Interviewer: The target is a YDG domain-containing protein from Polynucleobacter paneuropaeus: TLTVTGSTAVDKVYDGSLTVTISGGSLVGVVGTDDVSLNQAGNFSQTNVGLNLVVTAANTLSGAAAGNYTITQPTDLTASITPK

The starting antibody Fv, numbered sequentially along each chain, is: VH: EVKLHQSGAELVNPGASVKISCKAPGYTSSSYVIEWVKQRPGHGLEWIGEIRLYNLETNYNEKFKDKATFTADTSSNTAYMQLSSLTSDDSAVYYCAKGPRKYWGQGTTVTVSS VL: DIELTQSPSSMYASLGERVTITCKASQDIDDNVNWFQQKPGKSPKTLIYHTDTLLDGVPSRFSGSGSGQDYSLIISSLEFEDMGIYYCLQFLELPLTFGGGTKLELK

Predicted complex (target, then binder):
């Protein structure tokens, strides 16, 4: 099982969607030089304005070795939605 | 359950400064926000401000802008709050809290001698 | 700043009683409210986030409700361990602000 460290959820201005940008994450626990890459994704639980909201990570794995791993999603991710 | 560890109680003279630490467990944690909160006897909770640990972005309550300064050491997962020019009004319990779920530290009592 | 007014400021209640604590905001906060419990001598503990989402490990007798400016924390059947002070917090805009607290005492 891989974990992810260093993830940052990015604040956004209200746009009516649940989508949040997650960046900066790194996989921990990759065996040797296995070809496995982190695809970062996540969502807010609301579309409306609020500060330091819960962000639910939905990262996925890609690459030739990705089928050999599972991923534990990072927790405690937070970001704000500010007024347009 | 995530537990934050704060530095110990401080007894200090008026006019001095104090620096309170708040350490989160683990080295694989995601980027998060540390909130700082003041609680005086007979008063409720006051939000002092916050620091986002990995990018060091800060927001201060205007009431505390000239009183508190936030820093962090991302390699040790530790946030700091420095309180300056201490007066008796600064005597309080200070808490840190992590993330959107607000996991709280145990509190740090600061007592400013009279 | 958004002002949160909690009612009552203190109350006495019996074991098994249904308790309702309210938090009224000075403006619509669009469900951006959390609830905390502080037992005597302890740090605060988050019970509910975003109006009605119960955190893991919080007893199911706790619930939250509300909308707009008016929010409530409900304890369906009071237990001895529920004594303490309850706070609401808004997270719609900076500065984040807490309600003044509701002290809950048994008997």
């Amino acid at each position: 099982t891989l974990t992810v460290t260093g993830s940052t959820a990015v604040d956004k201005v209200y746009d009516g969607s649940l989508t949040v940008t997650i960046s900066g994450g790194s996989l921990v626990g990759v065996v040797g030089t296995d070809d496995v890459s982190l695809n970062q994704a996540g969502n807010f639980s609301q579309t409306n304005v609020g500060l330091n909201l819960v962000v639910t990570a939905a990262n996925t794995l890609s690459g030739a070795a990705a089928g050999n791993y599972t991923i534990t999603q990072p927790t405690d991710l937070t970001a704000s939605i500010t007024p347009k | 359950e995530v537990k934050l560890h704060q530095s110990g109680a401080e007894l200090v003279n008026p006019g001095a400064s104090v620096k309170i630490s708040c350490k989160a467990p683990g080295y694989t944690s995601s980027s998060y926000v540390i909130e700082w909160v003041k609680q005086r006897p007979g008063h409720g909770l006051e939000w002092i401000g916050e620091i986002r640990l990995y990018n060091l972005e800060t927001n201060y309550n205007e009431k505390f802008k000239d009183k508190a300064t936030f820093t962090a050491d991302t390699s040790s997962n530790t946030a700091y709050m420095q309180l300056s020019s201490l007066t008796s009004d600064d005597s309080a319990v200070y808490y840190c809290a992590k993330g959107p779920r607000k996991y709280w530290g145990q509190g740090t009592t600061v007592t400013v001698s009279s | 700043d958004i002002e949160l007014t909690q009612s009552p400021s203190s109350m006495y209640a019996s074991l098994g009683e249904r308790v309702t604590i309210t938090c009224k905001a000075s403006q619509d906060i669009d469900d951006n409210v959390n609830w905390f419990q502080q037992k005597p001598g302890k740090s605060p503990k988050t019970l509910i986030y975003h109006t009605d989402t119960l955190l893991d490990g919080v007893p199911s007798r706790f619930s939250g409700s509300g909308s707009g400016q008016d929010y409530s924390l409900i304890i369906s059947s009071l237990e001895f361990e529920d004594m303490g002070i309850y706070y609401c917090l808004q997270f719609l805009e900076l500065p984040l602000t807490f309600g003044g607290g509701t002290k809950l005492e048994l008997k």

Designer: Nothing here is measured; every structure and every effect on binding is a computed prediction.

Interviewer: If we swap in VH R101F, VH K102G and VL F91N, does the binder hold the target any differently?

Designer: Not really; predicted binding is about the same, so we keep the starting design. Neither VH position, both in CDR-H3, makes steady contact before or after. VL N91 keeps the backbone pairing with target L51, trading phenylalanine's packing against target L53 for another hydrogen bond to the L51 backbone.

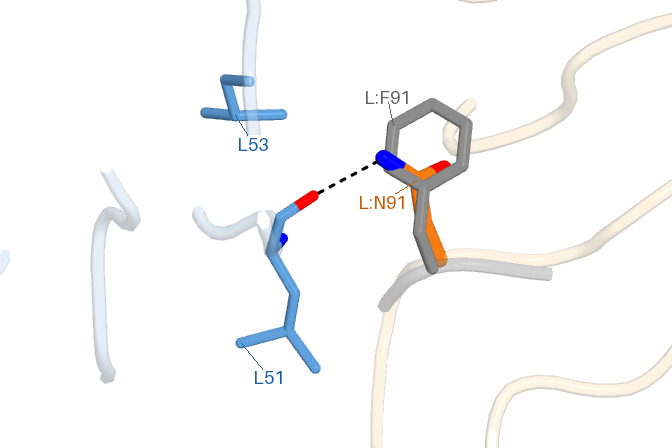
VL F91N beside target L51 and L53, with the old side chain gray, the new orange and target residues blue. These views use one predicted model apiece and draw its polar contacts as dashes; only those that persist from model to model count as bonds in the text.

Interviewer: What is the net effect of VH Y27L with VL L96D?

Designer: A predicted loss, with no reliable pose. VH Y27 only grazes target T5, and VL L96 target L51, so lost contacts explain little. Putting a charge near that leucine may be costly.

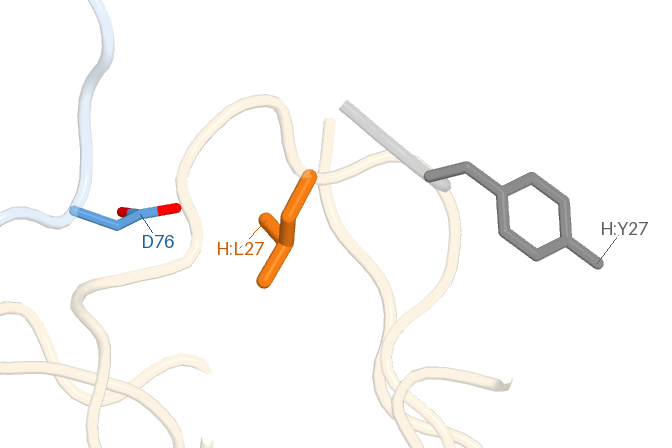
VH Y27L overlaid on the earlier pose, with target D76.

Interviewer: Stronger or weaker with VH S31T, VL N32A and VL L92K?

Designer: Weaker, by prediction, and the pose is uncertain. Originally, VH S31 pairs backbones with target S7, VL N32 hydrogen-bonds to target Q46 and the V49 backbone, and VL L92 rests against V49. Alanine cannot make those side-chain bonds, though any of the substitutions could be responsible.

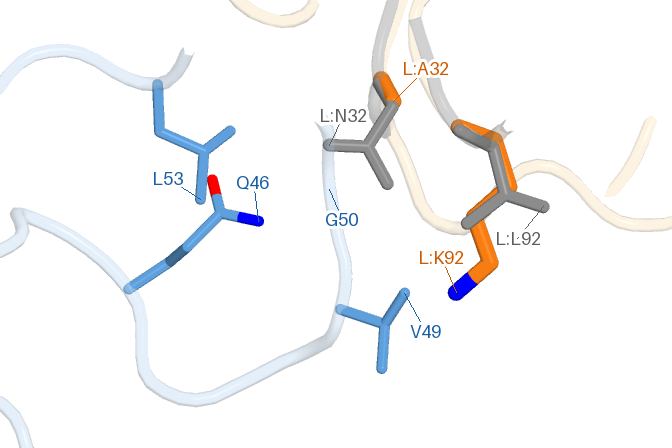
VL L92K and N32A overlaid on the earlier pose, with target Q46, V49, G50 and L53.

Interviewer: Do VH S30N, VH R52F and VL E93D damage binding?

Designer: They do in the model, which finds no convincing placement. VH S30 lies against target L77, and VL E93 brushes target L51. Losing VH R52 is my suspect: it forms a salt bridge with target D11 and bonds to the T78 backbone, and phenylalanine can do neither.

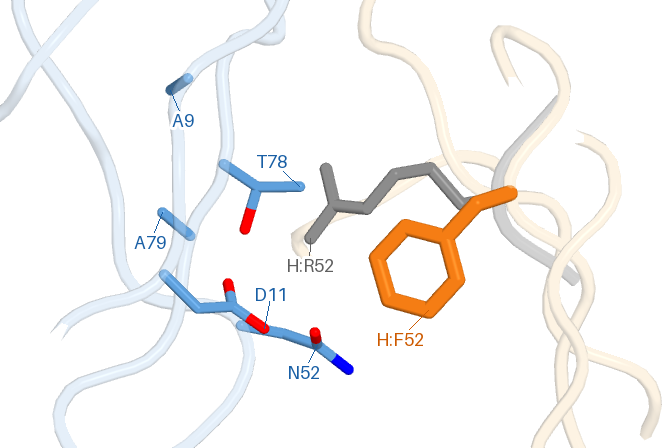
VH R52F overlaid on the earlier pose, with target D11, N52 and T78.

Interviewer: Does a mutant with VH S30D, VL L94P and VL L96F bind more tightly than the best design so far?

Designer: No, it is predicted to bind less tightly, without a settled pose. Aspartate brings charge near target L77, while proline replaces a leucine touching target L51 and may bend CDR-L3, where VL 96 also grows. I cannot separate these effects.

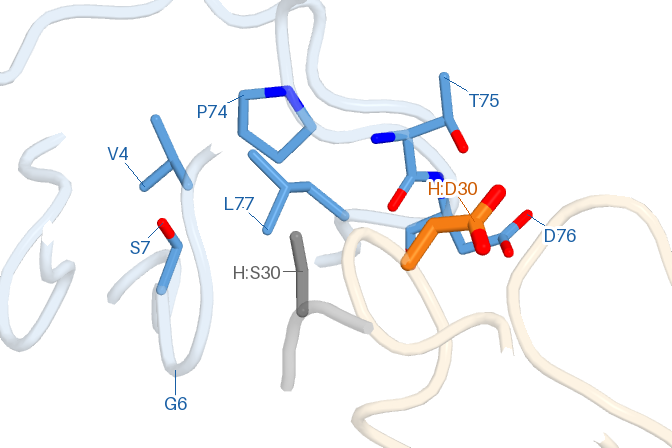
VH S30D overlaid on the earlier pose, with target T75, D76 and L77.

Interviewer: Does VL L92V alone change the hold?

Designer: Not really; the prediction is about level, and we don't keep it. Leucine sits against target V49, whereas the shorter valine only skims V49, G50 and L51. VL H50 also stops packing against target Q46.

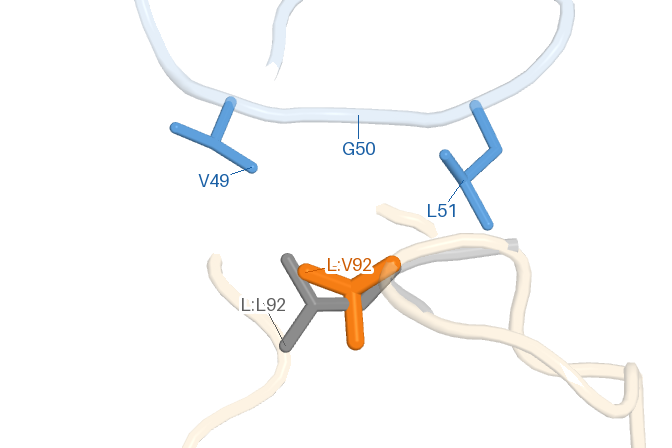
VL L92V with target V49, G50 and L51.

Interviewer: What is the net effect of VH T28V, S31R and E50L?

Designer: A computed loss, with the binder's placement unclear. VH T28 has no steady contact to lose. Arginine may crowd target S7 and T8, where VH S31 fits, and leucine cannot reproduce VH E50's hydrogen bond to target N52.

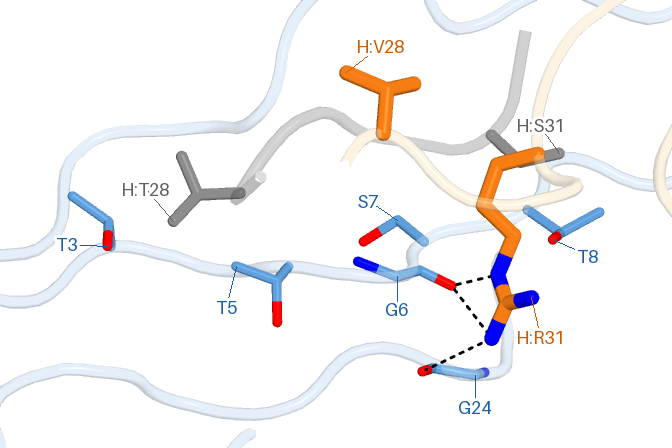
VH S31R and T28V with target T5, G6, S7 and T8.

Interviewer: Stronger or weaker with VL N32H?

Designer: Weaker in the model, with no dependable pose. This isolates the CDR-L1 asparagine that bonds to target Q46 and the V49 backbone. Histidine can hydrogen-bond too, but its rigid ring probably cannot match the amide's geometry.

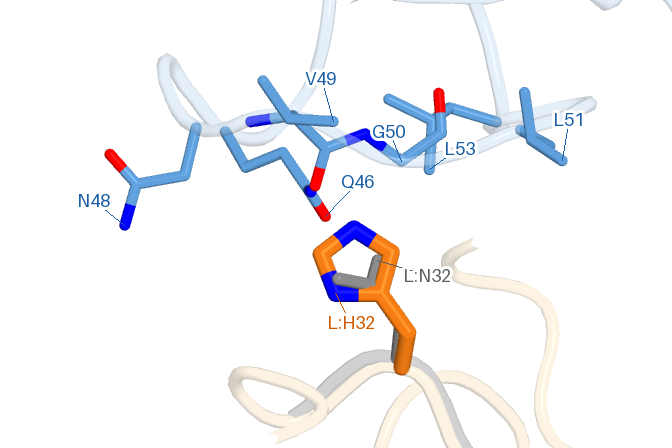
VL N32H overlaid on the earlier pose, with target Q46, V49 and G50.

Interviewer: Do VH Y32H and P100K damage binding?

Designer: Yes, predicted binding suffers and the pose becomes doubtful. VH Y32 only brushes target D76, but VH P100 nestles against target V54 and T78. A long, charged lysine may suit that spot poorly, though it isn't tested alone.

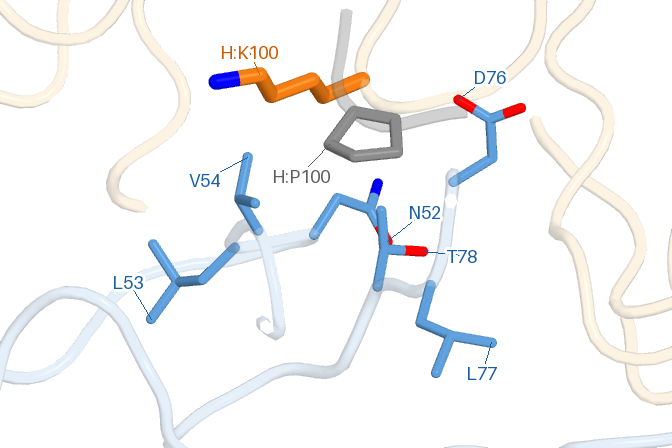
VH P100K with target V54, D76 and T78.

Interviewer: Does the mutant with VH S29A, VH R52Y and VL N32S bind more tightly?

Designer: No, less tightly by prediction, and it has no trustworthy pose. VH S29 makes only glancing contact with target T5 and G6. Tyrosine lacks the charge to pair with target D11, and serine may be too short to span target Q46 and V49.

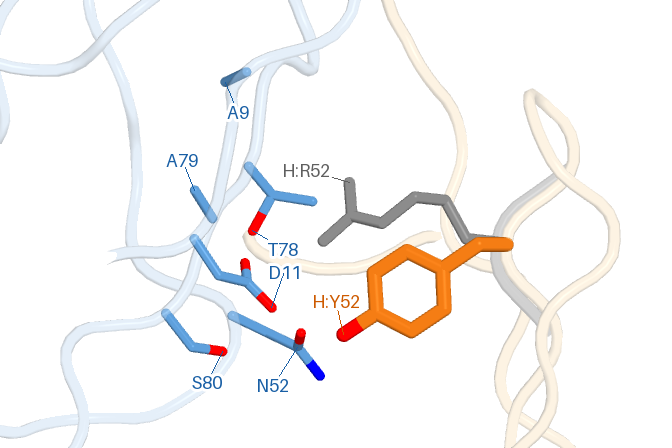
VH R52Y overlaid on the earlier pose, with target D11, T78 and A79.

Interviewer: If we combine VH R52Y with VH E35S and VL F91V, does the hold change?

Designer: Yes, the modelled binder loses hold and finds no clear placement. VH E35 only grazes target N52, while VL F91 leans on target L53, which valine may not reach. The arginine's salt bridge is also gone, so the cause is ambiguous.

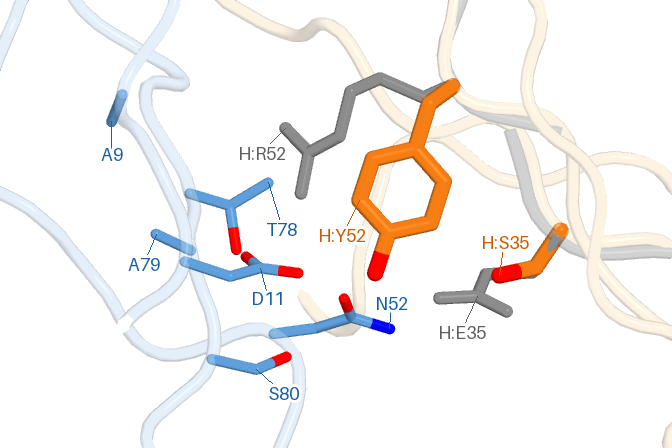
VH R52Y and E35S overlaid on the earlier pose, with target D11, N52 and T78.

Interviewer: What is the net effect of VH R52Y by itself?

Designer: A predicted loss, again with an unresolved pose. Replacing this CDR-H2 arginine is enough to hurt, presumably because an aromatic ring cannot reproduce its links to target D11 and the T78 backbone.

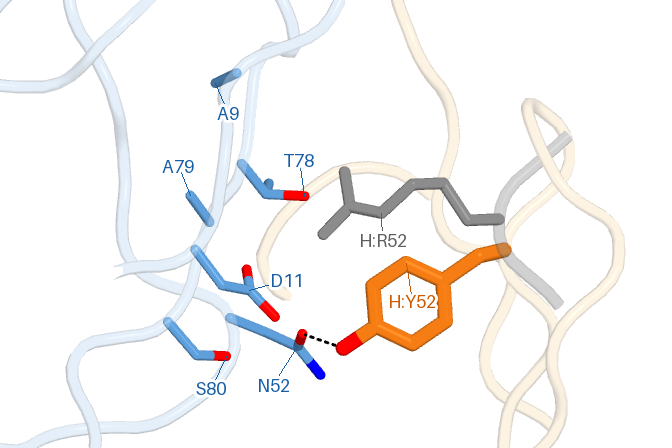
VH R52Y with target D11, T78 and A79.

Interviewer: Stronger or weaker with VL D30L?

Designer: Stronger, the model predicts, making this the best design so far. In CDR-L1, leucine gives up aspartate's hydrogen bond to target N48 but still packs against it, and VH Y54 gains contact with target T8. Perhaps an uncharged side chain is cheaper to bury here, since it has no tightly held water to shed.

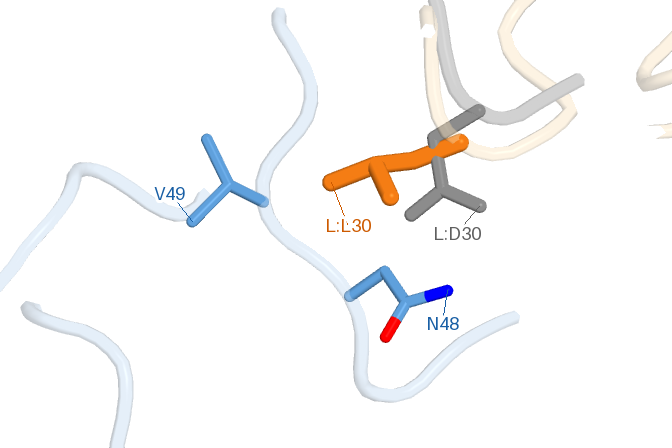
VL D30L with target N48 and V49.

Interviewer: On that design, does VH P100R damage binding?

Designer: It does; predicted binding suffers badly, and no credible pose emerges. As with lysine, a long cation replaces the compact ring against target V54 and T78. I infer that it fits poorly, or that CDR-H3 needs proline's stiffness.

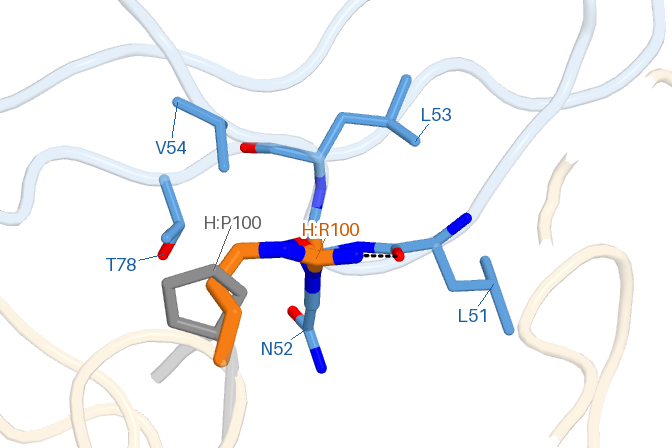
VH P100R with target N52, V54 and T78.

Interviewer: Does adding VL F91N and L92V give tighter binding than the best design so far?

Designer: Yes, tighter by prediction, and both carry forward. VL N91 again trades packing against target L53 for an extra bond to the L51 backbone, and VL V92 lightly touches target V49 through L51. VL Y49 loses a bond to the target's V54 backbone. Each substitution appeared earlier in a neutral mutant, so the gain may depend on their pairing or on VL L30; the contacts don't settle it.

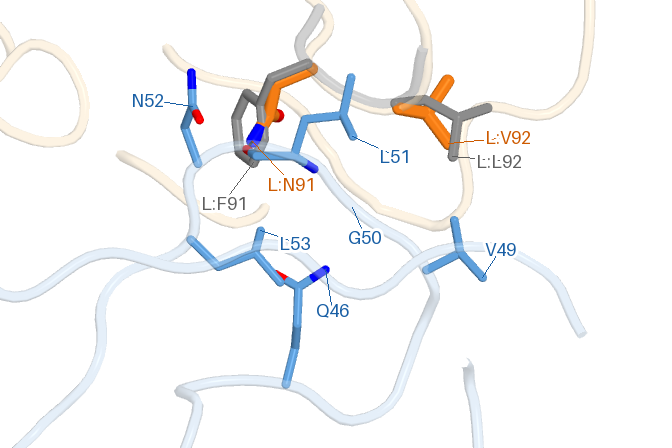
VL F91N and L92V with target V49, G50, L51 and L53.

Interviewer: If we then swap in VH G99S, VL N32Q and VL L94Y, does the hold change?

Designer: Yes, it is predicted to hold better, and all three stay. VH G99 only skimmed target T78, whereas serine meets target N52. VL Q32 keeps the amide bonds to target Q46 and the V49 backbone, and its extra length adds packing against V49 and G50. VL Y94 preserves contact with target L51, and VL V92 settles against V49. No single substitution can take the credit.

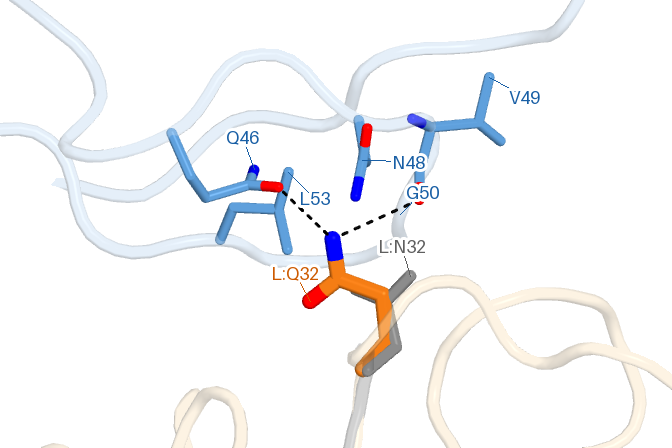
VL N32Q with target Q46, V49 and G50.

Interviewer: What is the net effect of adding VH V33I and VL H50Y?

Designer: Essentially none is predicted, so neither is kept. Isoleucine retains valine's contact with target N52 and also reaches target T78, but VH S99 loses N52. Tyrosine still lies against target Q46, with its hydrogen bond going to N48 instead. These exchanges may cancel.

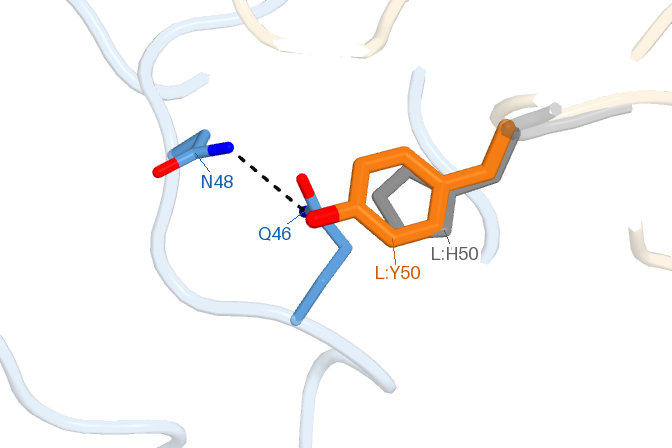
VL H50Y with target Q46 and N48.

Interviewer: Which design comes out best?

Designer: The one carrying VH G99S with VL D30L, N32Q, F91N, L92V and L94Y. It is predicted to bind far better than the start, with moderate confidence in its interface. Its sequence is: VH: EVKLHQSGAELVNPGASVKISCKAPGYTSSSYVIEWVKQRPGHGLEWIGEIRLYNLETNYNEKFKDKATFTADTSSNTAYMQLSSLTSDDSAVYYCAKSPRKYWGQGTTVTVSS VL: DIELTQSPSSMYASLGERVTITCKASQDILDQVNWFQQKPGKSPKTLIYHTDTLLDGVPSRFSGSGSGQDYSLIISSLEFEDMGIYYCLQNVEYPLTFGGGTKLELK

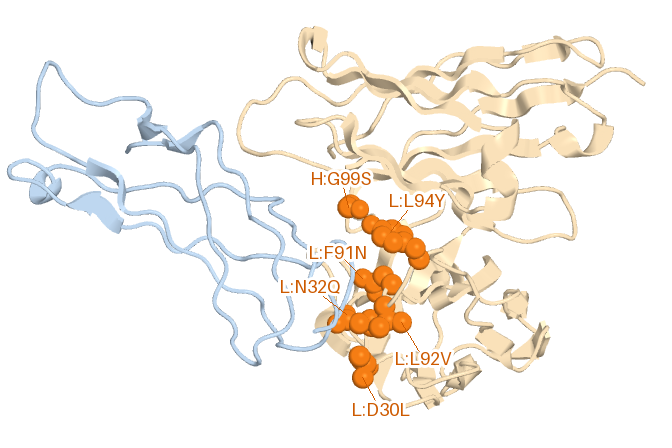
The final complex, with the target pale blue, the binder pale orange and changed side chains as orange spheres.

Interviewer: What does this target want from a binder?

Designer: The predictions favor hydrogen bonds to its exposed loop backbone, with close packing alongside. Along target Q46 to L51, that means an amide at VL 32, leucine over aspartate at VL 30, and a polar ring at VL 50. Asparagine, valine and tyrosine at VL 91, 92 and 94 suit the same stretch, though their gains come only in combinations.

In VH, the best design uses serines at 29 to 31 against target G6 to T8, V33, E50 and S99 around target N52, K98 in a salt bridge with target D76, and compact P100 against target T78.

The predictions argue against histidine at VL 32, long cations at VH 100 and aromatics at VH 52. Arginine remains the safer choice at VH 52, although its salt bridge to target D11 is not among the final design's steady contacts.